The target is a DUF397 domain-containing protein from an unclassified Arthrobacter.

Target sequence: MIPKTVSELQYQIAQTRISPASYSIGEFGDDRSCIVQAPDGDWETFNGERGKKLDLRRWDDEGDACVFFVGTLWAQTMQLLHKDNL

Starting antibody Fv, with heavy (HC) and light (LC) chains each numbered sequentially: VH: EVQLVESGGALVQPGRSLRLSCAASGFTLSDYNIHWVRQAPGKGLEWVSGIYGNGDIKGYADSVKGRFTISRDNAKNSLYLQVNSLRAEDTALYYCVKELSFITSTRGRESPDDYWGQGTLVTVSS VL: DIVMTQFPLSLPVTPGEPASISCRSSQSLLMLLGLNLLDWYLQKPGQSPQLLIYLVSKRASGVPDRFSGSGSGTDFTLKISRVEAEDVGVYYCMQGILPYTFGQGTRLEIK

Here is the predicted structure of the unmutated complex.
Amino acid sequence: MIPKTVSELQYQIAQTRISPASYSIGEFGDDRSCIVQAPDGDWETFNGERGKKLDLRRWDDEGDACVFFVGTLWAQTMQLLHKDNL
Amino acid sequence: EVQLVESGGALVQPGRSLRLSCAASGFTLSDYNIHWVRQAPGKGLEWVSGIYGNGDIKGYADSVKGRFTISRDNAKNSLYLQVNSLRAEDTALYYCVKELSFITSTRGRESPDDYWGQGTLVTVSS
Amino acid sequence: DIVMTQFPLSLPVTPGEPASISCRSSQSLLMLLGLNLLDWYLQKPGQSPQLLIYLVSKRASGVPDRFSGSGSGTDFTLKISRVEAEDVGVYYCMQGILPYTFGQGTRLEIK
Repeated sequence: MIPKTVSELQYQIAQTRISPASYSIGEFGDDRSCIVQAPDGDWETFNGERGKKLDLRRWDDEGDACVFFVGTLWAQTMQLLHKDNL
Repeated sequence: EVQLVESGGALVQPGRSLRLSCAASGFTLSDYNIHWVRQAPGKGLEWVSGIYGNGDIKGYADSVKGRFTISRDNAKNSLYLQVNSLRAEDTALYYCVKELSFITSTRGRESPDDYWGQGTLVTVSS
Repeated sequence: DIVMTQFPLSLPVTPGEPASISCRSSQSLLMLLGLNLLDWYLQKPGQSPQLLIYLVSKRASGVPDRFSGSGSGTDFTLKISRVEAEDVGVYYCMQGILPYTFGQGTRLEIK
């Protein structure tokens, strides 16, 4: 089941073979997929690059942000696994 | 080239403590999940402890929980295992292990494969 | 803790013949995104362990295609289509749900 909180997301994603260099949870990170909470309480998903938020999307629901974030990372991972065909 | 060098193993009496170290080179330690696996002489493999993500997630085998503490020093690119209240059954070769993982960012040129050090031997004997 | 049970524990094989090693978990290994967190390792005599198969069926870099993995949920299998002398060693399955656990190992020997 996809986690609906970033606390559970952090625990589960650590067990996926997705490198910690690929994502950032709770804070901005360059060159990775990010999920953070904005000061107004909304949730943001984006790709960090040179201090900027690319493809920024805002969510009022934490669970929806988590689902989108996991889906993004999964799609990226499946492309790598398929290309390697190992 | 990727290297993991374990150190700190010794012959000690039961009840004593040791600090095991794992120095990493050829990759950034914080980009990977890293863990300790031990193997008692003539026995199978036993996972001991791991550190995951940005270091907030730490795991321990039930056999060592409360006695062992894993930590990471990113500035020294090093992993540590504090092993306290040692028992005879803790006698083993302790491996430091880089977990296989996929970097989906453009930054990753490092090998995704796992890597095991040569191990550091802890012997607990009276 | 999740218990991993391997069989057989000892596996003598004739070179060129197939081999099969089973691993059973005490609970489902199915996790996030439908991944089964099951890996296979080989420890050759006198060496550190090396990863052969990860996520049930994916071969690690440099692992020959005569090695294959399959299974889901609680039942997993490692197969070697044609055993070679270099395949001698102890094979371990490992589950990747914290806390991780290994199977007991299967000693593969040439007879």

All structures and outcomes described here are model predictions, and none comes from an experiment.

## Trial 1

HC D31G + HC F102Y + LC L98S gave a poorer predicted binder than the starting parent sequence and was dropped. In the parent, HC Asp31 lay against target Ala21, HC Phe102 against target Arg17, Leu80 and Leu81, and LC Leu98 against target Gln15. The variant could not be placed reliably, so its contacts are unknown. Trimming two side chains or bringing a hydroxyl near the leucines could each have been costly.

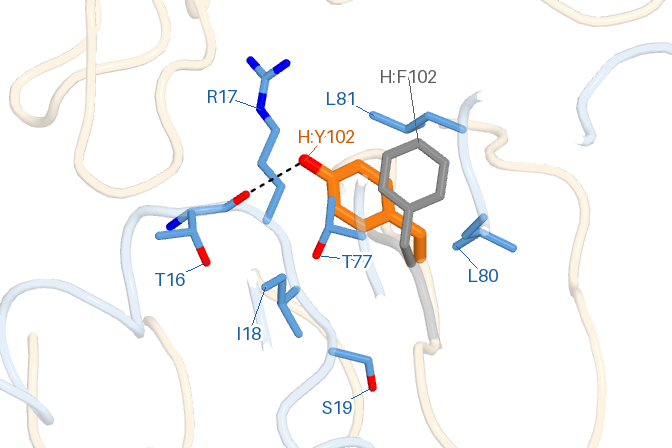
HC F102Y, with the old side chain gray, the new one orange, and target residues including Arg17, Leu80 and Leu81 blue. Here and below, any dashes link polar atoms that lie close in one sampled model; the description keeps to bonds found in a majority of the models.

## Trial 2

With HC I103T + LC K58R, predicted affinity was about the same, and the parent sequence stayed. HC Thr103 traded the isoleucine's packing on target Ser19 and Ala21 for a hydrogen bond to target Ser22, while LC Arg58 newly reached target Leu81. Nearby losses, including the hydrogen bond from HC Thr104 to target Gln76, may have offset these gains.

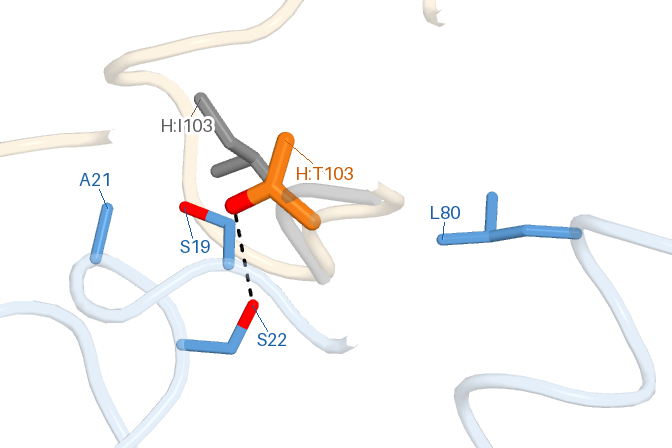
HC I103T beside target Ser19, Ala21 and Ser22.

## Trial 3

HC G53S + LC L32Y was predicted to destabilize the complex and was not kept. LC Leu32 had rested on target Gln12, Ile13 and Thr16, whereas the tyrosine met target Val70 instead. HC residue 53 only grazed target Pro20 in either form. A poorly fitting ring or the loss of glycine's backbone freedom could have been responsible.

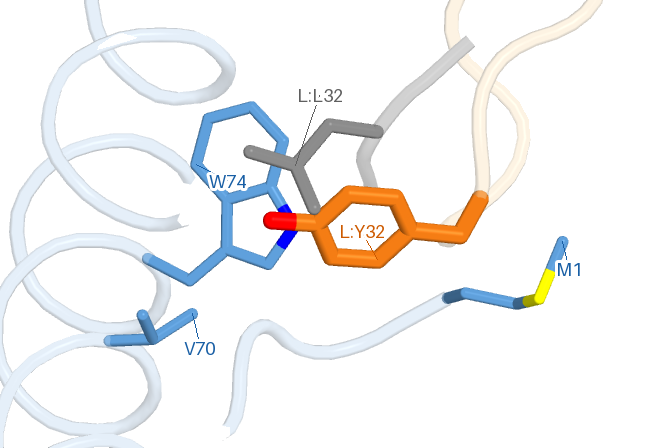
LC L32Y with target Met1, Val70 and Trp74, the old binder overlaid on the new pose.

## Trial 4

HC Y52H + HC R107N + LC S57K left predicted affinity essentially unchanged and was set aside. HC His52 kept the tyrosine's packing on target Ala14 and added a hydrogen bond to its backbone. HC Asn33 lost its own bond to that backbone, suggesting a simple exchange of partners. Neither HC Asn107 nor LC Lys57 engaged the target consistently.

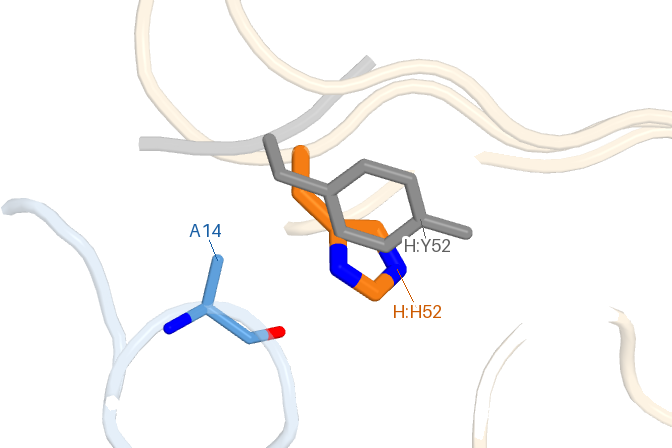
HC Y52H next to target Ala14.

## Trial 5

The framework change LC Y54I made neither a better nor a poorer predicted binder, so the tyrosine stayed. It had only brushed target Leu81 and Leu86, while the isoleucine settled against the latter. That hydrophobic gain may have been balanced by packing lost elsewhere, including that of HC Thr104 on target Leu80.

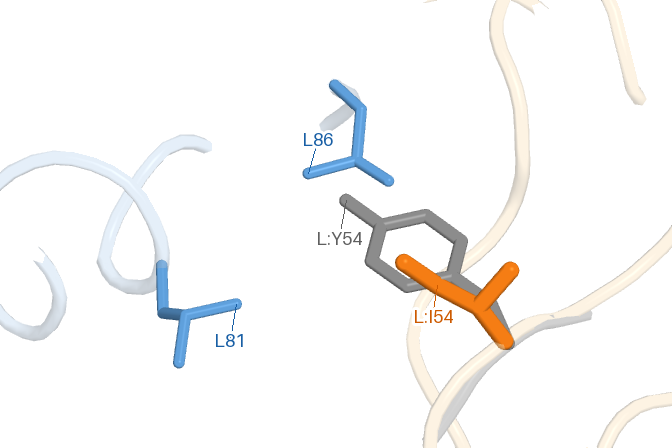
LC Y54I with target Leu81 and Leu86.

## Trial 6

For HC N33V + LC L33W, predicted affinity was lower, and the parent sequence was retained. LC Leu33 had touched target Trp74, and the tryptophan also spread over target Thr16, Ile18, Val70 and Leu73. HC Val33 could not replace the asparagine's hydrogen bond to the target Ala14 backbone, and other binder residues lost packing on target Tyr11, Ile13 and Leu80. The large indole may have gained its contacts at the expense of the wider fit, though the valine's part could not be separated.

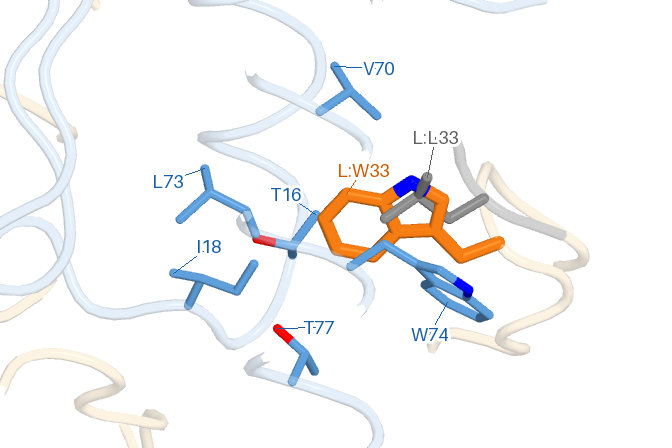
LC L33W among target Thr16, Ile18, Val70, Leu73 and Trp74.

## Trial 7

HC S30N + HC T104A + LC L32I had little effect on predicted affinity and was not carried forward. HC Ala104 kept a backbone hydrogen bond to target Ser22 but lacked the threonine's side-chain bonds to target Ser22 and Gln76, along with its packing. LC Ile32 held on to target Gln12 and exchanged target Ile13 and Thr16 for Pro3. HC residue 30 stayed at the fringe. Either the threonine's contacts mattered little or another change compensated.

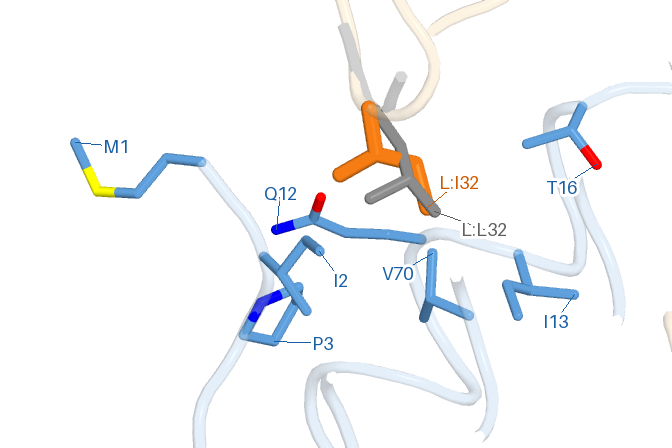
LC L32I near target Pro3, Gln12, Ile13 and Thr16.

## Trial 8

HC F102S + LC S57T produced a poorer predicted binder and was discarded. HC Ser102 still hydrogen-bonded to the target Arg17 backbone, but the phenylalanine's packing on target Arg17, Leu80 and Leu81 was gone, as were its backbone bonds to target Ser19 and Ser22. Since LC Thr57 scarcely reached target Asn85, the likelier cause was a small polar residue in a largely hydrophobic site.

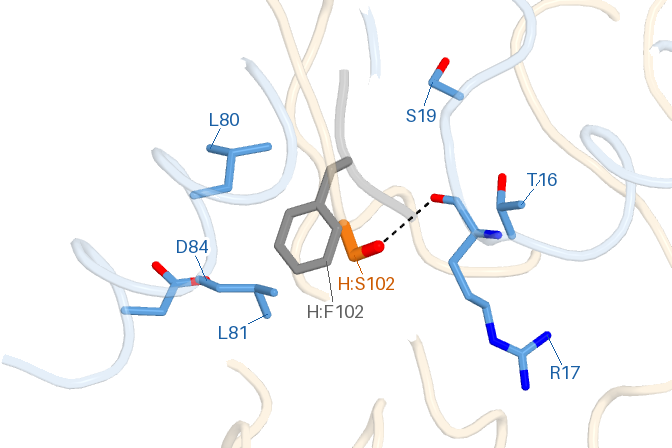
HC F102S with target Arg17, Ser19, Leu80 and Leu81.

## Trial 9

HC S111I was predicted to stabilize the complex, and the variant became the parent sequence. The serine, in CDR-H3, had made no lasting contact, whereas the isoleucine lay against Leu80 on a target helix. HC Phe102 gave up that leucine and gained target Ile18, and HC Asn54 formed a hydrogen bond to target Gln10. As the only change, the isoleucine earned the credit, probably by burying nonpolar surface that serine could not cover.

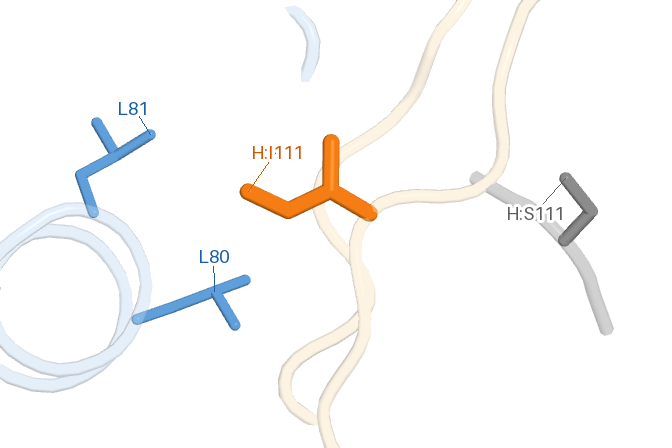
HC S111I with target Leu80 and Leu81, the old binder overlaid on the new pose.

## Trial 10

After HC Y52L + HC E110V, predicted affinity roughly matched that of the new parent sequence, and neither change was kept. HC Leu52 covered target Ala14 as the tyrosine had, suggesting that this contact needed no aromatic ring. HC residue 110 merely skimmed target Leu80 as either glutamate or valine, so the added hydrophobicity apparently found little to bury.

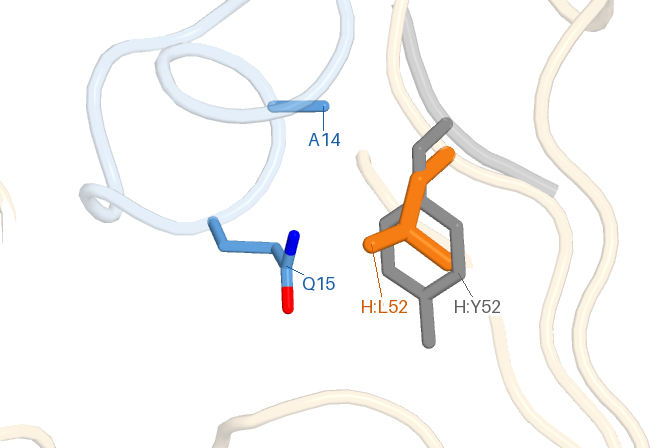
HC Y52L beside target Ala14 and Gln15.

## Trial 11

LC L32M + LC L33I was predicted neither to stabilize nor to destabilize the complex, and both leucines remained. LC residue 32 moved from target Gln12 and Thr16 to Trp74. LC residue 33 kept target Trp74 and swapped target Thr16 for Met78. This nonpolar surface seemed to offer CDR-L1 several comparable resting places.

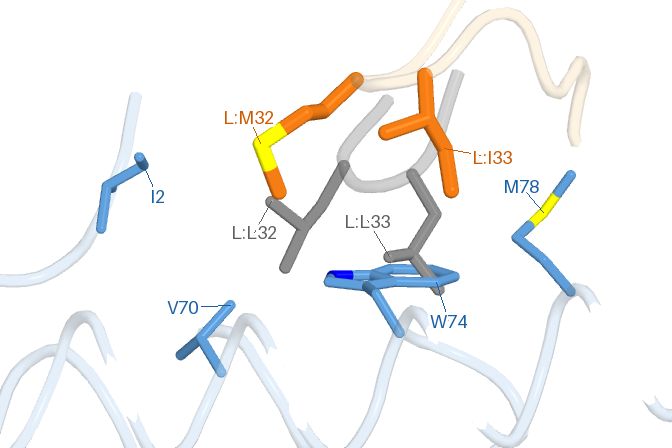
LC L32M + LC L33I with target Val70, Trp74 and Met78, the old binder overlaid on the new pose.

## Trial 12

LC M94H yielded a comparable predicted binder and was not adopted. Both methionine and histidine at this CDR-L3 position made only glancing contact with target Arg17, probably too little for their different chemistry to matter. LC Leu32 regained target Ile13 without evident benefit.

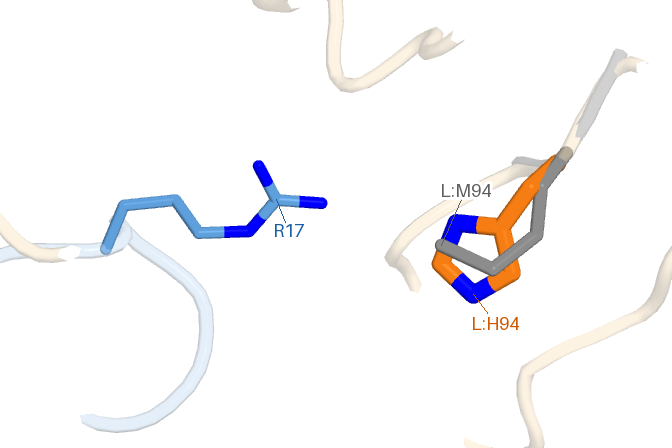
LC M94H near target Arg17.

## Trial 13

With LC L32H + LC L33F, predicted affinity held about level, and the parent sequence stood. LC His32 left target Gln12 and Thr16 for Met1, while LC Phe33 kept target Trp74 but not Thr16. The hydrogen bonds from HC Asn33 to target Ala14 and from HC Asn54 to target Gln10 also disappeared. The contacts did not explain why these losses cost so little.

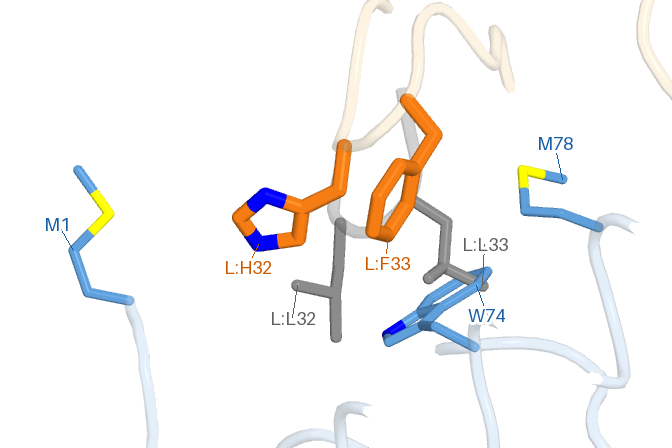
LC L32H + LC L33F with target Met1, Trp74 and Met78, the old binder overlaid on the new pose.

## Trial 14

HC F102L + HC S105T + HC P112E gave a better predicted binder, and all three changes entered the parent sequence. HC Leu102 preserved the backbone pairing with target Arg17 and Ser19 and the packing on target Arg17 and Leu81, while trading target Ile18 and Thr77 for Leu80. HC Thr105 rested on target Ala21, which the serine had only brushed, and HC Thr106 gained target Asp31.

HC residue 112 had no stable contact before or after, though removing proline may have let the loop adjust. The gain came despite the loss of the salt bridge from HC Glu99 to target Arg17 and of the HC Asn33 bond to target Ala14, and could not be assigned to any one change.

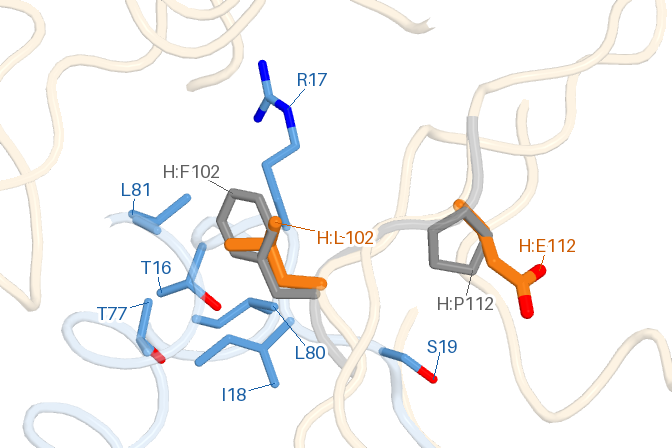
HC F102L + HC P112E with target Arg17, Ser19, Leu80 and Leu81.

## Trial 15

For HC T104H + LC L32I, predicted affinity was higher, and both changes were kept. HC His104 gave up the threonine's side-chain bonds to target Ser22 and Gln76 but retained the backbone bond to the former. It also lay against target Gln76 and Leu80 and hydrogen-bonded to target Gln79. LC Ile32 kept target Gln12 and replaced target Thr16 with Pro3 and Val70.

LC L32I had brought no net gain alongside HC Ala104 in trial 7, hinting that histidine's longer reach mattered, but neither change was tested alone.

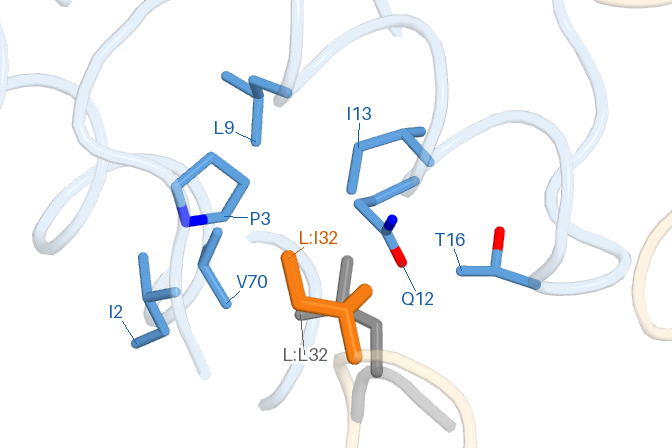
LC L32I among target Pro3, Gln12, Thr16 and Val70.

## The final design

The best design came from trial 15 and was a far better predicted binder than the start. It carried HC F102L + HC T104H + HC S105T + HC S111I + HC P112E + LC L32I, and its interface was modelled with confidence.

Final sequence: VH: EVQLVESGGALVQPGRSLRLSCAASGFTLSDYNIHWVRQAPGKGLEWVSGIYGNGDIKGYADSVKGRFTISRDNAKNSLYLQVNSLRAEDTALYYCVKELSLIHTTRGREIEDDYWGQGTLVTVSS VL: DIVMTQFPLSLPVTPGEPASISCRSSQSLLMILGLNLLDWYLQKPGQSPQLLIYLVSKRASGVPDRFSGSGSGTDFTLKISRVEAEDVGVYYCMQGILPYTFGQGTRLEIK

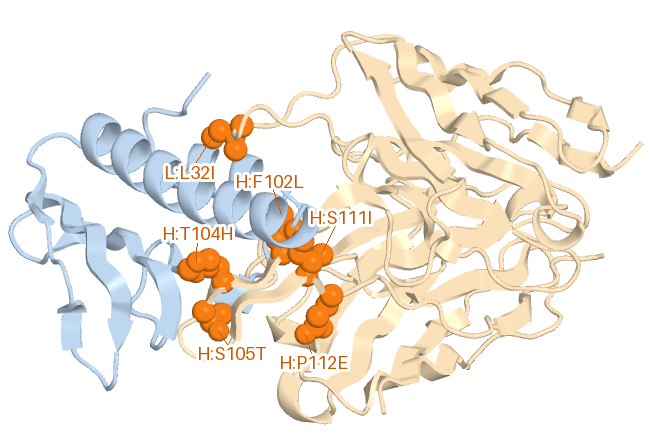
The whole final complex, with the target pale blue, the binder pale orange and side chains that differ from the start as orange spheres.

## What this target wants

The predictions favored a binder anchored on the target loop from Gln15 to Ser19. HC residue 102 paired its backbone with target Arg17 and Ser19, and LC Leu98 held target Gln15. In the final model, acidic HC Glu99 and LC Asp39 both formed salt bridges with target Arg17, though neither was varied.

Around that anchor, the predictions favored nonpolar side chains at HC 102 and HC 111, with leucine on target Arg17 and Ile18 and isoleucine on target Leu80. The best combination also placed HC His104 along target Gln76, Gln79 and Leu80, and HC Thr105 against target Ala21. Medium-sized hydrophobic residues suited LC 32 and LC 33, near target Val70 and Trp74, with several alternatives tolerated.

The predictions argued against serine or tyrosine at HC 102, tyrosine at LC 32 and tryptophan at LC 33, although each was tried only alongside other changes. They gave little reward for a new contact that displaced existing ones of similar apparent value, and favored extending CDR-H3's coverage of the target helix around Leu80 while keeping its backbone paired with the loop.